The starting design was a 63-residue minibinder that laid two helices against lysozyme g from Anabas testudineus.

Target sequence: LSACASEVIMKVDTTGASKKTALQYNLTYKGVNASHQMAQADAARLYDLRIIKRVGREFGIEPAVIAAIISRESRAGNLLQEVNVNLNQGGYTPQGAWNREGDLRQCTERLADCIEQIKFRHPDWSKAHWLKGGIAAYNTGVENVHDRVHVDEYTTNGDYSNDVVARAQWYKEYRGY

Starting binder: QLAALQQMLGDAQHRLGAARRWNARRVRNGRSSRRQQRQAREMDRRIQQYIRQLQRLIRRLQQ

Modelled complex:
């Protein structure tokens, strides 16, 4: 029973994806709407919702956030399919760190720890800022999240937490996460 | 496209670095079992393999 936990992700401020991130999906616009479009485009590739919910409950992490991180980080599957070169050279798929429930659990444990480390470093931030800062730290490291206004300064494309939060909000609203 | 592959490479490199720093902190603090350390090394190997695949593909597209 986590009604308050469910509300935190929907309260997180987000500016969505940068233009650089949106261009990889051939979008001509940026921001929250771009993140939503990308989340929708990736929805069919997500793991079974039951698995994501089980892992989320285990570590106290909103399942929509887990889904959003998979979407942001697994786009490689779509591009690799289009190129369809060298996939059989003994290399494994880019979802290797997300292919198995055990891998999902390990990565989700690290995200939960990032959130706790943000809380430890910034006890006066809100729960929403702890969550967003933890998501940014998952990408760039806790040591690179200094300021609740500029949490993405050192993340990939400068938009990791903004993009992930926007995708998570879309997944929670429209895909039952 | 080349730009998308470069973004995926950047994300993977950031993830590997952050995971390595997290795991090292746990080892220093005595909060990581031998099993957890083996699992972390296996995860690192898989991420590194993915990074090498991306780098190879990027090089081919630049030629």

Helix 1 supplied most of the interface. Its D11, R15 and R21 formed salt bridges with target R72, E73 and E143, respectively, while its H14 hydrogen-bonded to target N139 and T156. From helix 2, binder M43 rested near target Q106, and binder Y50 against target P94. All the structures and binding effects described here come from computation, with no experimental measurement.

The first step replaced R with L at position 46 and Q with L at position 53, and the modelled interaction got stronger. Binder R46 had paired with target D103 but also sat near the positive target R100. Leucine only grazed them, giving up both attraction and repulsion. Further along helix 2, L53 traded a hydrogen bond to the target Y92 backbone for nonpolar contact with target P94. Either change could explain the gain, and both were kept.

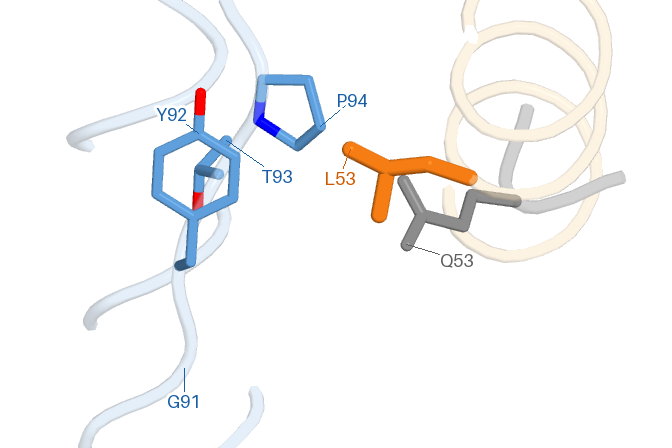
Q to L at position 53, with the old side chain gray, the new one orange, and target G91, Y92, T93 and P94 blue. Throughout, dashed lines are the polar contacts of just the one model drawn; the text follows the consensus of the predictions, so the two can differ.

Next came M to F at position 8 and Y to K at position 50, a pair predicted to be severely damaging. The variant could not be placed reliably. Binder M8 had touched target S74, while binder Y50 had lain against target L80, P94 and G96 and hydrogen-bonded to the target E73 backbone. A rigid phenylalanine may not fit where methionine did, or lysine may be a poor substitute for the aromatic ring.

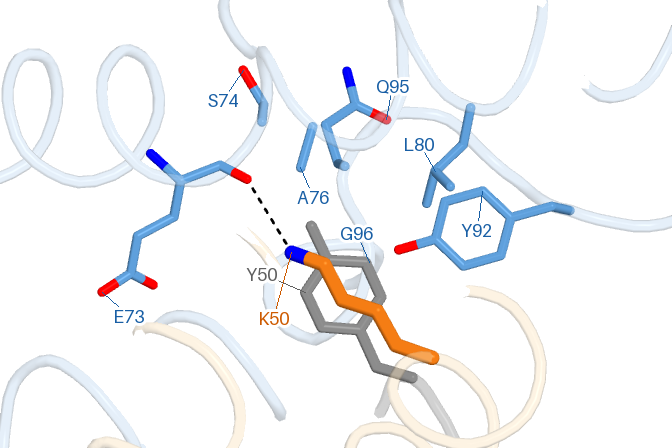
Y to K at position 50, shown with target E73, L80, Y92 and G96.

W to Q at position 22, made alone, was predicted to be advantageous. The helix 1 tryptophan had leaned on target R110 and D113, hydrogen-bonding only to the aspartate. Glutamine hydrogen-bonded to both, which suggests that this charged patch suits a flexible amide better than a large ring. Q22 joined the best design so far.

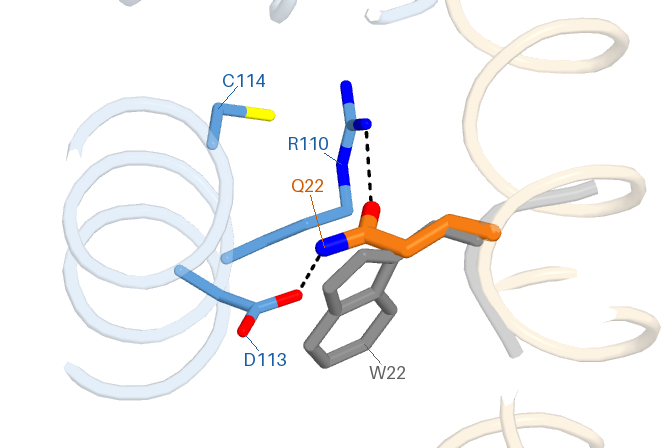
W to Q at position 22, beside target R110, D113 and C114.

With R to I at position 15 and I to V at position 47, the modelled interaction became much weaker. No dependable binding arrangement emerged. Binder R15 had formed a salt bridge with target E73 and lain along target Y138, whereas binder I47 had no lasting target contact. Losing the arginine is the likelier cause, though valine might also have affected the binder's fold.

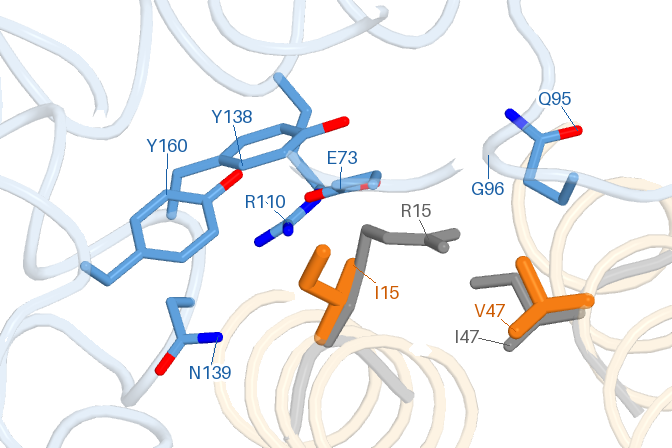
R to I at position 15 and I to V at position 47, overlaid on the earlier pose with target E73, Y138 and N139.

R to S at position 15 was then tried by itself and was also predicted to be highly damaging. Again the binder's placement was uncertain. Serine has neither the charge to pair with target E73 nor the length to cover target Y138 as arginine did. Replacing R15 was thus enough for a large loss without any change at binder position 47.

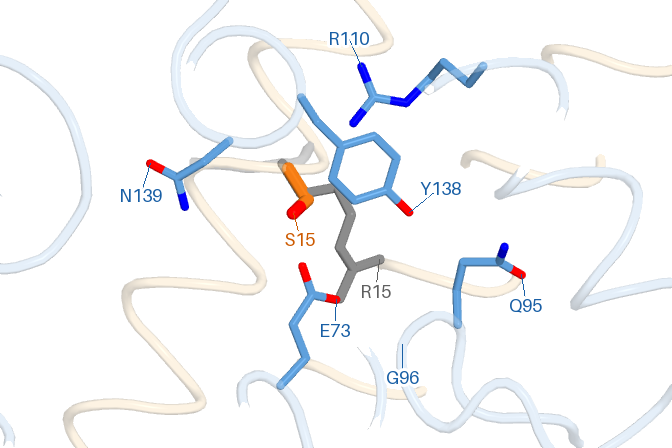
R to S at position 15, superimposed on the earlier pose near target E73, R110 and Y138.

The following step combined A to K at position 4 with R to Q at position 21 and greatly weakened the modelled interaction. There was no trustworthy pose to inspect. Previously, binder A4 had sat against target Y25, where lysine may be too long. Binder R21 had held the target T140 backbone and paired with target E143, a salt bridge that neutral glutamine cannot make.

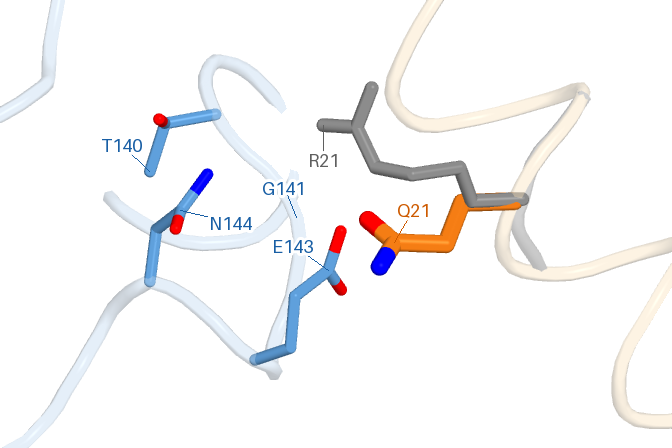
R to Q at position 21, laid over the earlier pose with target T140, G141, E143 and N144.

Q to N at position 7 and H to N at position 14 together strengthened the modelled interaction. Binder N7 stayed against target Q24 and Y25, its hydrogen bond shifting from the tyrosine to the glutamine. Binder N14 kept hydrogen bonds to target N139 and T156 while covering less surface. Elsewhere, binder D11 gained a hydrogen bond to target N139, and binder E42 a salt bridge to target R100. The compact amides may have let helix 1 settle better, and both were carried forward.

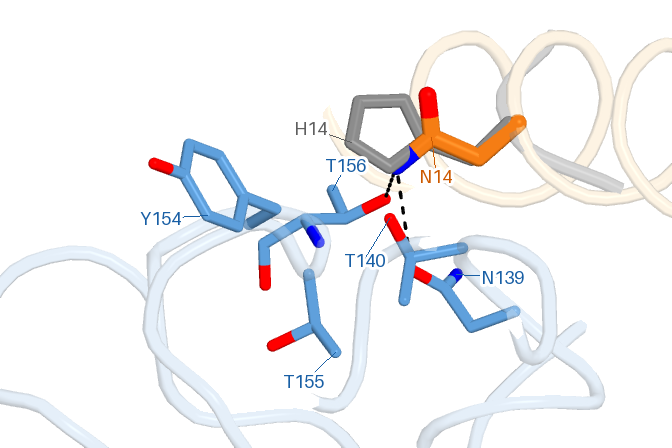
H to N at position 14, with target N139, T155 and T156.

G to T at position 10 with D to Y at position 11 was predicted to do major damage. The complex had no convincing pose. Binder G10 had made a backbone hydrogen bond to target T156, a close approach that a branched side chain could obstruct. Binder D11 had paired with target R72 and hydrogen-bonded to target N139 and T156, so tyrosine removed a charge and probably crowded that polar network.

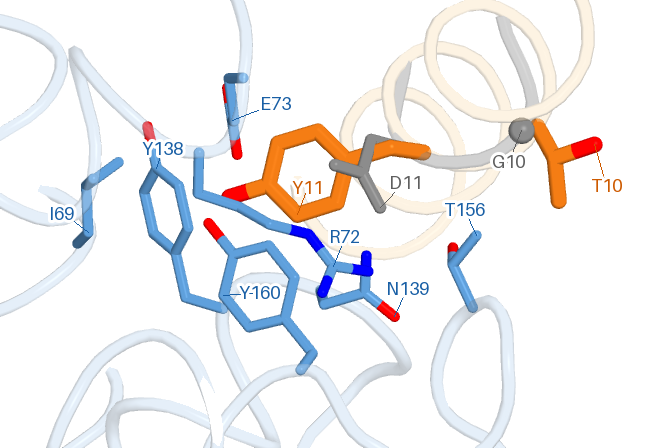
G to T at position 10 and D to Y at position 11, overlaid on the earlier pose with target R72, N139, T156 and Y160.

Another step made R to Y at position 15 and Q to W at position 22, leaving the modelled interaction far weaker. Tyrosine reached target C107 and Y138 but lost the salt bridge to target E73 and a backbone hydrogen bond to target N139. Tryptophan gave up the hydrogen bonding to target R110. Given the earlier single replacements at these positions, both probably contributed.

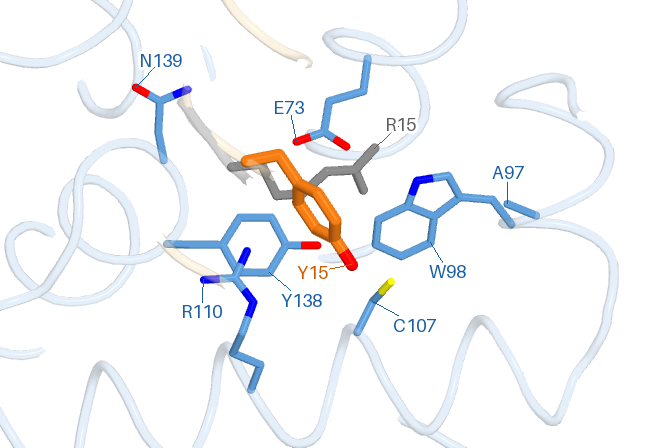
R to Y at position 15, among target E73, C107, Y138 and N139.

Q to L at position 1 and A to G at position 19 also weakened the modelled interaction sharply. At the binder's tip, leucine kept contact with target L79 but lost target V83. Glycine hardly reached target R110, which the alanine methyl had rested against. Glycine also tends to destabilize helices, so the cost may have extended beyond lost contact.

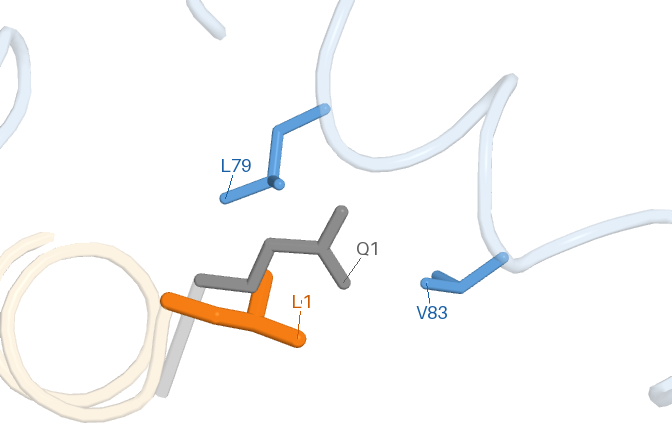
Q to L at position 1, next to target L79 and V83.

For R to A at position 21 with R to F at position 26, the prediction was heavy damage. Binder F26 made closer contact with target D113 than arginine had, but binder A21 lost the links to target T140 and E143 altogether. This again points to R21 as important, although it was never replaced alone.

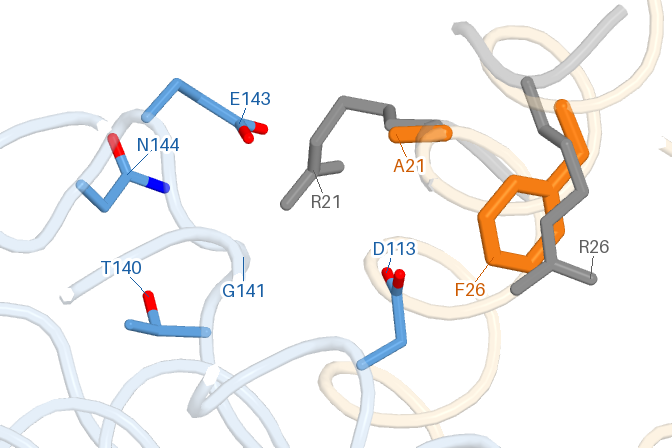
R to A at position 21 and R to F at position 26, with target D113, T140 and E143.

After A to N at position 3 and A to T at position 18, the modelled interaction was much weaker. Binder N3 let go of target Q24. Binder T18 gained a hydrogen bond to the target N139 backbone and touched target G141 instead of T140. Binder R15 also lost its close packing against target E73, so the branched threonine may have nudged the helix out of place.

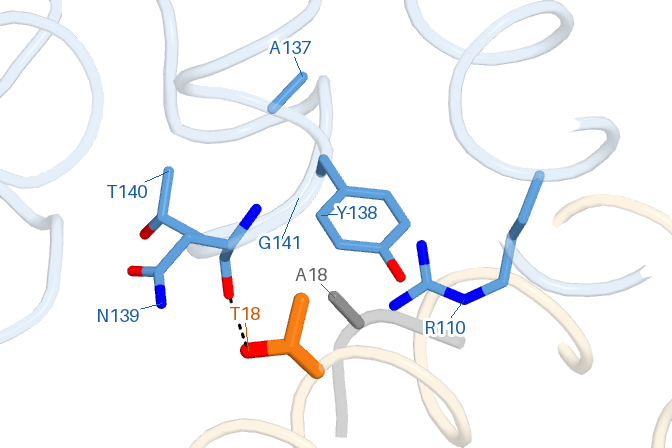
A to T at position 18, near target N139, T140 and G141.

A to Y at position 3 plus A to L at position 19 was predicted to be very damaging. Tyrosine left target Q24 for target K20 and L23, hydrogen-bonding to the lysine's backbone, while leucine remained against target R110. These contacts do not readily explain so large a loss.

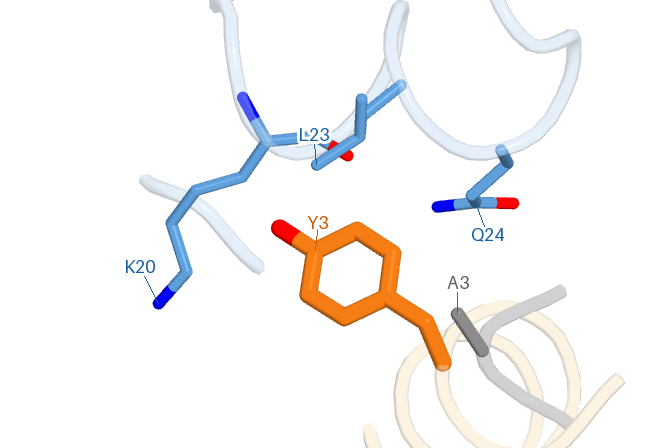
A to Y at position 3, with target K20, L23 and Q24.

The next pair, N to D at position 14 and L to H at position 46, made the modelled interaction far weaker. Binder D14 still hydrogen-bonded to target T156, but both it and binder D11 lost their hydrogen bonds to target N139. Aspartate lacks the amide's donor group and puts another negative charge a turn from D11, either of which could upset that network. Binder H46 only skimmed the target, much as leucine had.

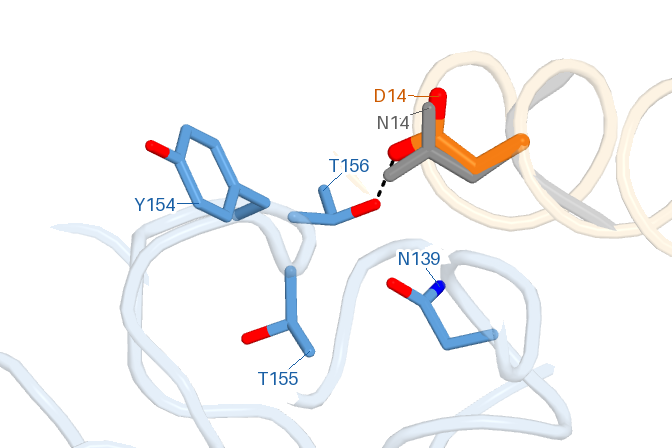
N to D at position 14, beside target N139, Y154, T155 and T156.

On its own, A to I at position 19 weakened the modelled interaction. Isoleucine still touched target R110, but binder Q22 lost its packing against that residue and its hydrogen bond to the residue's backbone. The added bulk probably interfered with this neighbour one turn along the helix, and alanine stayed.

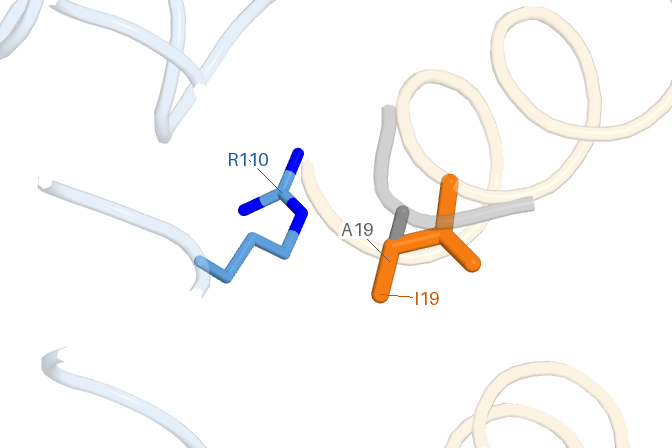
A to I at position 19, facing target R110.

N to R at position 14 together with R to N at position 56 was predicted to be strongly damaging. Binder R14 spread over target N139, T155 and T156 and reached the target Y154 backbone, but it lacked asparagine's hydrogen bonds to target N139 and T156. Binder position 56 made no persistent target contact either way. The specific hydrogen bonds therefore seem more valuable here than broader coverage.

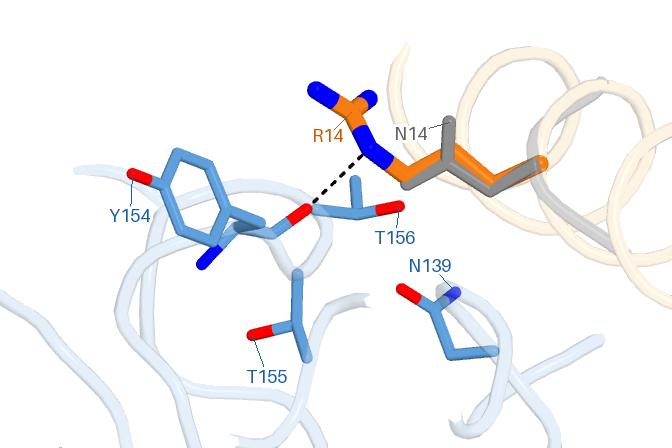
N to R at position 14, shown with target N139, Y154, T155 and T156.

With A to P at position 3 and E to R at position 42, the modelled interaction got stronger. Proline preserved the contact with target Q24, and it is often accommodated in a helix's first turn. On helix 2, the charge reversal exchanged a salt bridge to target R100 for one to target D103, adding a hydrogen bond to target Q106. The two contributions cannot be separated, and both replacements entered the best design so far.

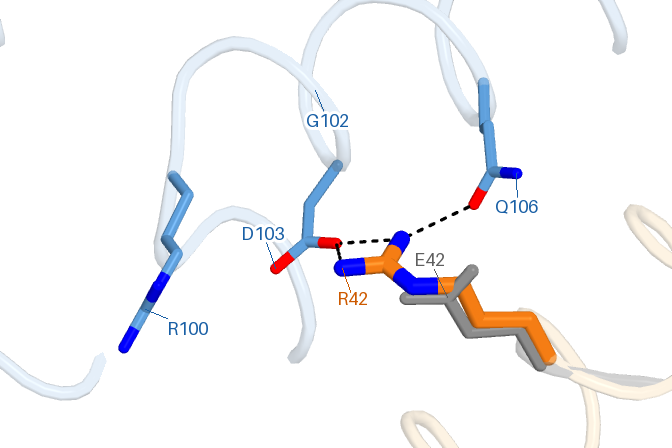
E to R at position 42, with target R100, G102, D103 and Q106.

A to K at position 18 with I to V at position 47 greatly weakened the modelled interaction. No reliable placement was found. Binder A18 had nestled against target T140, where lysine may lack room and could be repelled by nearby target R110. Binder I47 had no regular target contact, but valine there was never tested alone and cannot be assumed harmless.

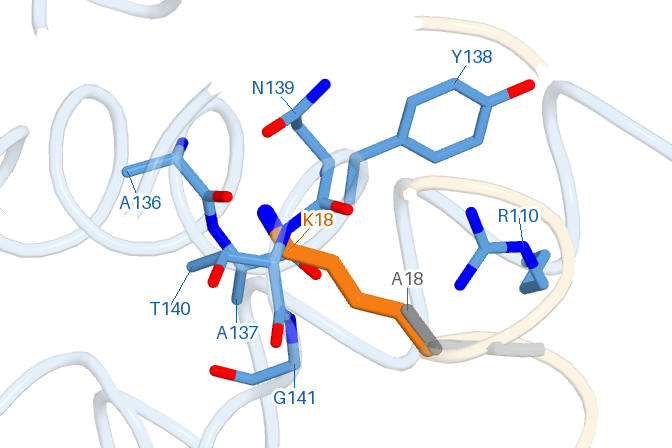
A to K at position 18, superimposed on the earlier pose with target R110, N139 and T140.

The best design overall came from the step that introduced P3 and R42, and it also carried N7, N14, Q22, L46 and L53. Its modelled interaction was much stronger than the starting design's, and its interface was predicted with confidence.

Final binder: QLPALQNMLGDAQNRLGAARRQNARRVRNGRSSRRQQRQARRMDRLIQQYIRLLQRLIRRLQQ

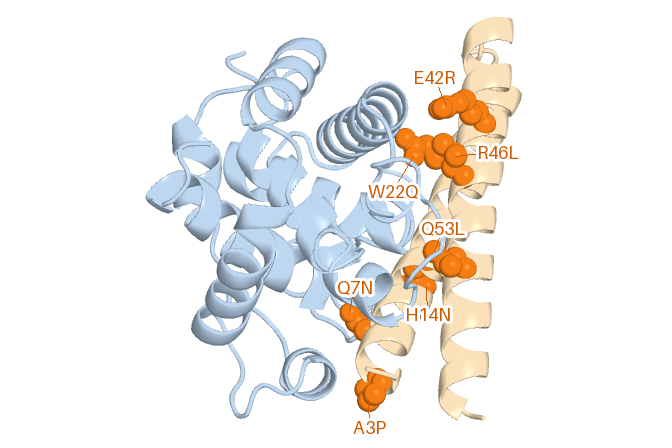
The whole final complex, with the target pale blue, the binder pale orange and side chains that differ from the start as orange spheres.

For this target, the predictions favor a helix that matches the surface charge for charge. The clearest case is arginine at binder position 15, against target E73 and Y138. Paired replacements also support aspartate at position 11 for target R72 and arginine at 21 for target E143. Around these, neutral amides are favored: glutamine at 22 for target R110 and D113 and, on joint evidence, asparagine at 14 for target N139 and T156 and at 7 for target Q24 and Y25.

Where the helix lies close to the target, the predictions favor keeping binder A4, G10, A18 and A19 small, though only position 19 was tested alone. Binder M8 and Y50 provide larger surfaces near target L79 and L80, and binder R42 ties helix 2 to target D103 and Q106. The changes to avoid, by these predictions, are removing the central salt bridges, putting a charge at binder position 14 or tryptophan at 22, and adding bulk at the small positions, even when the new side chain finds a contact of its own.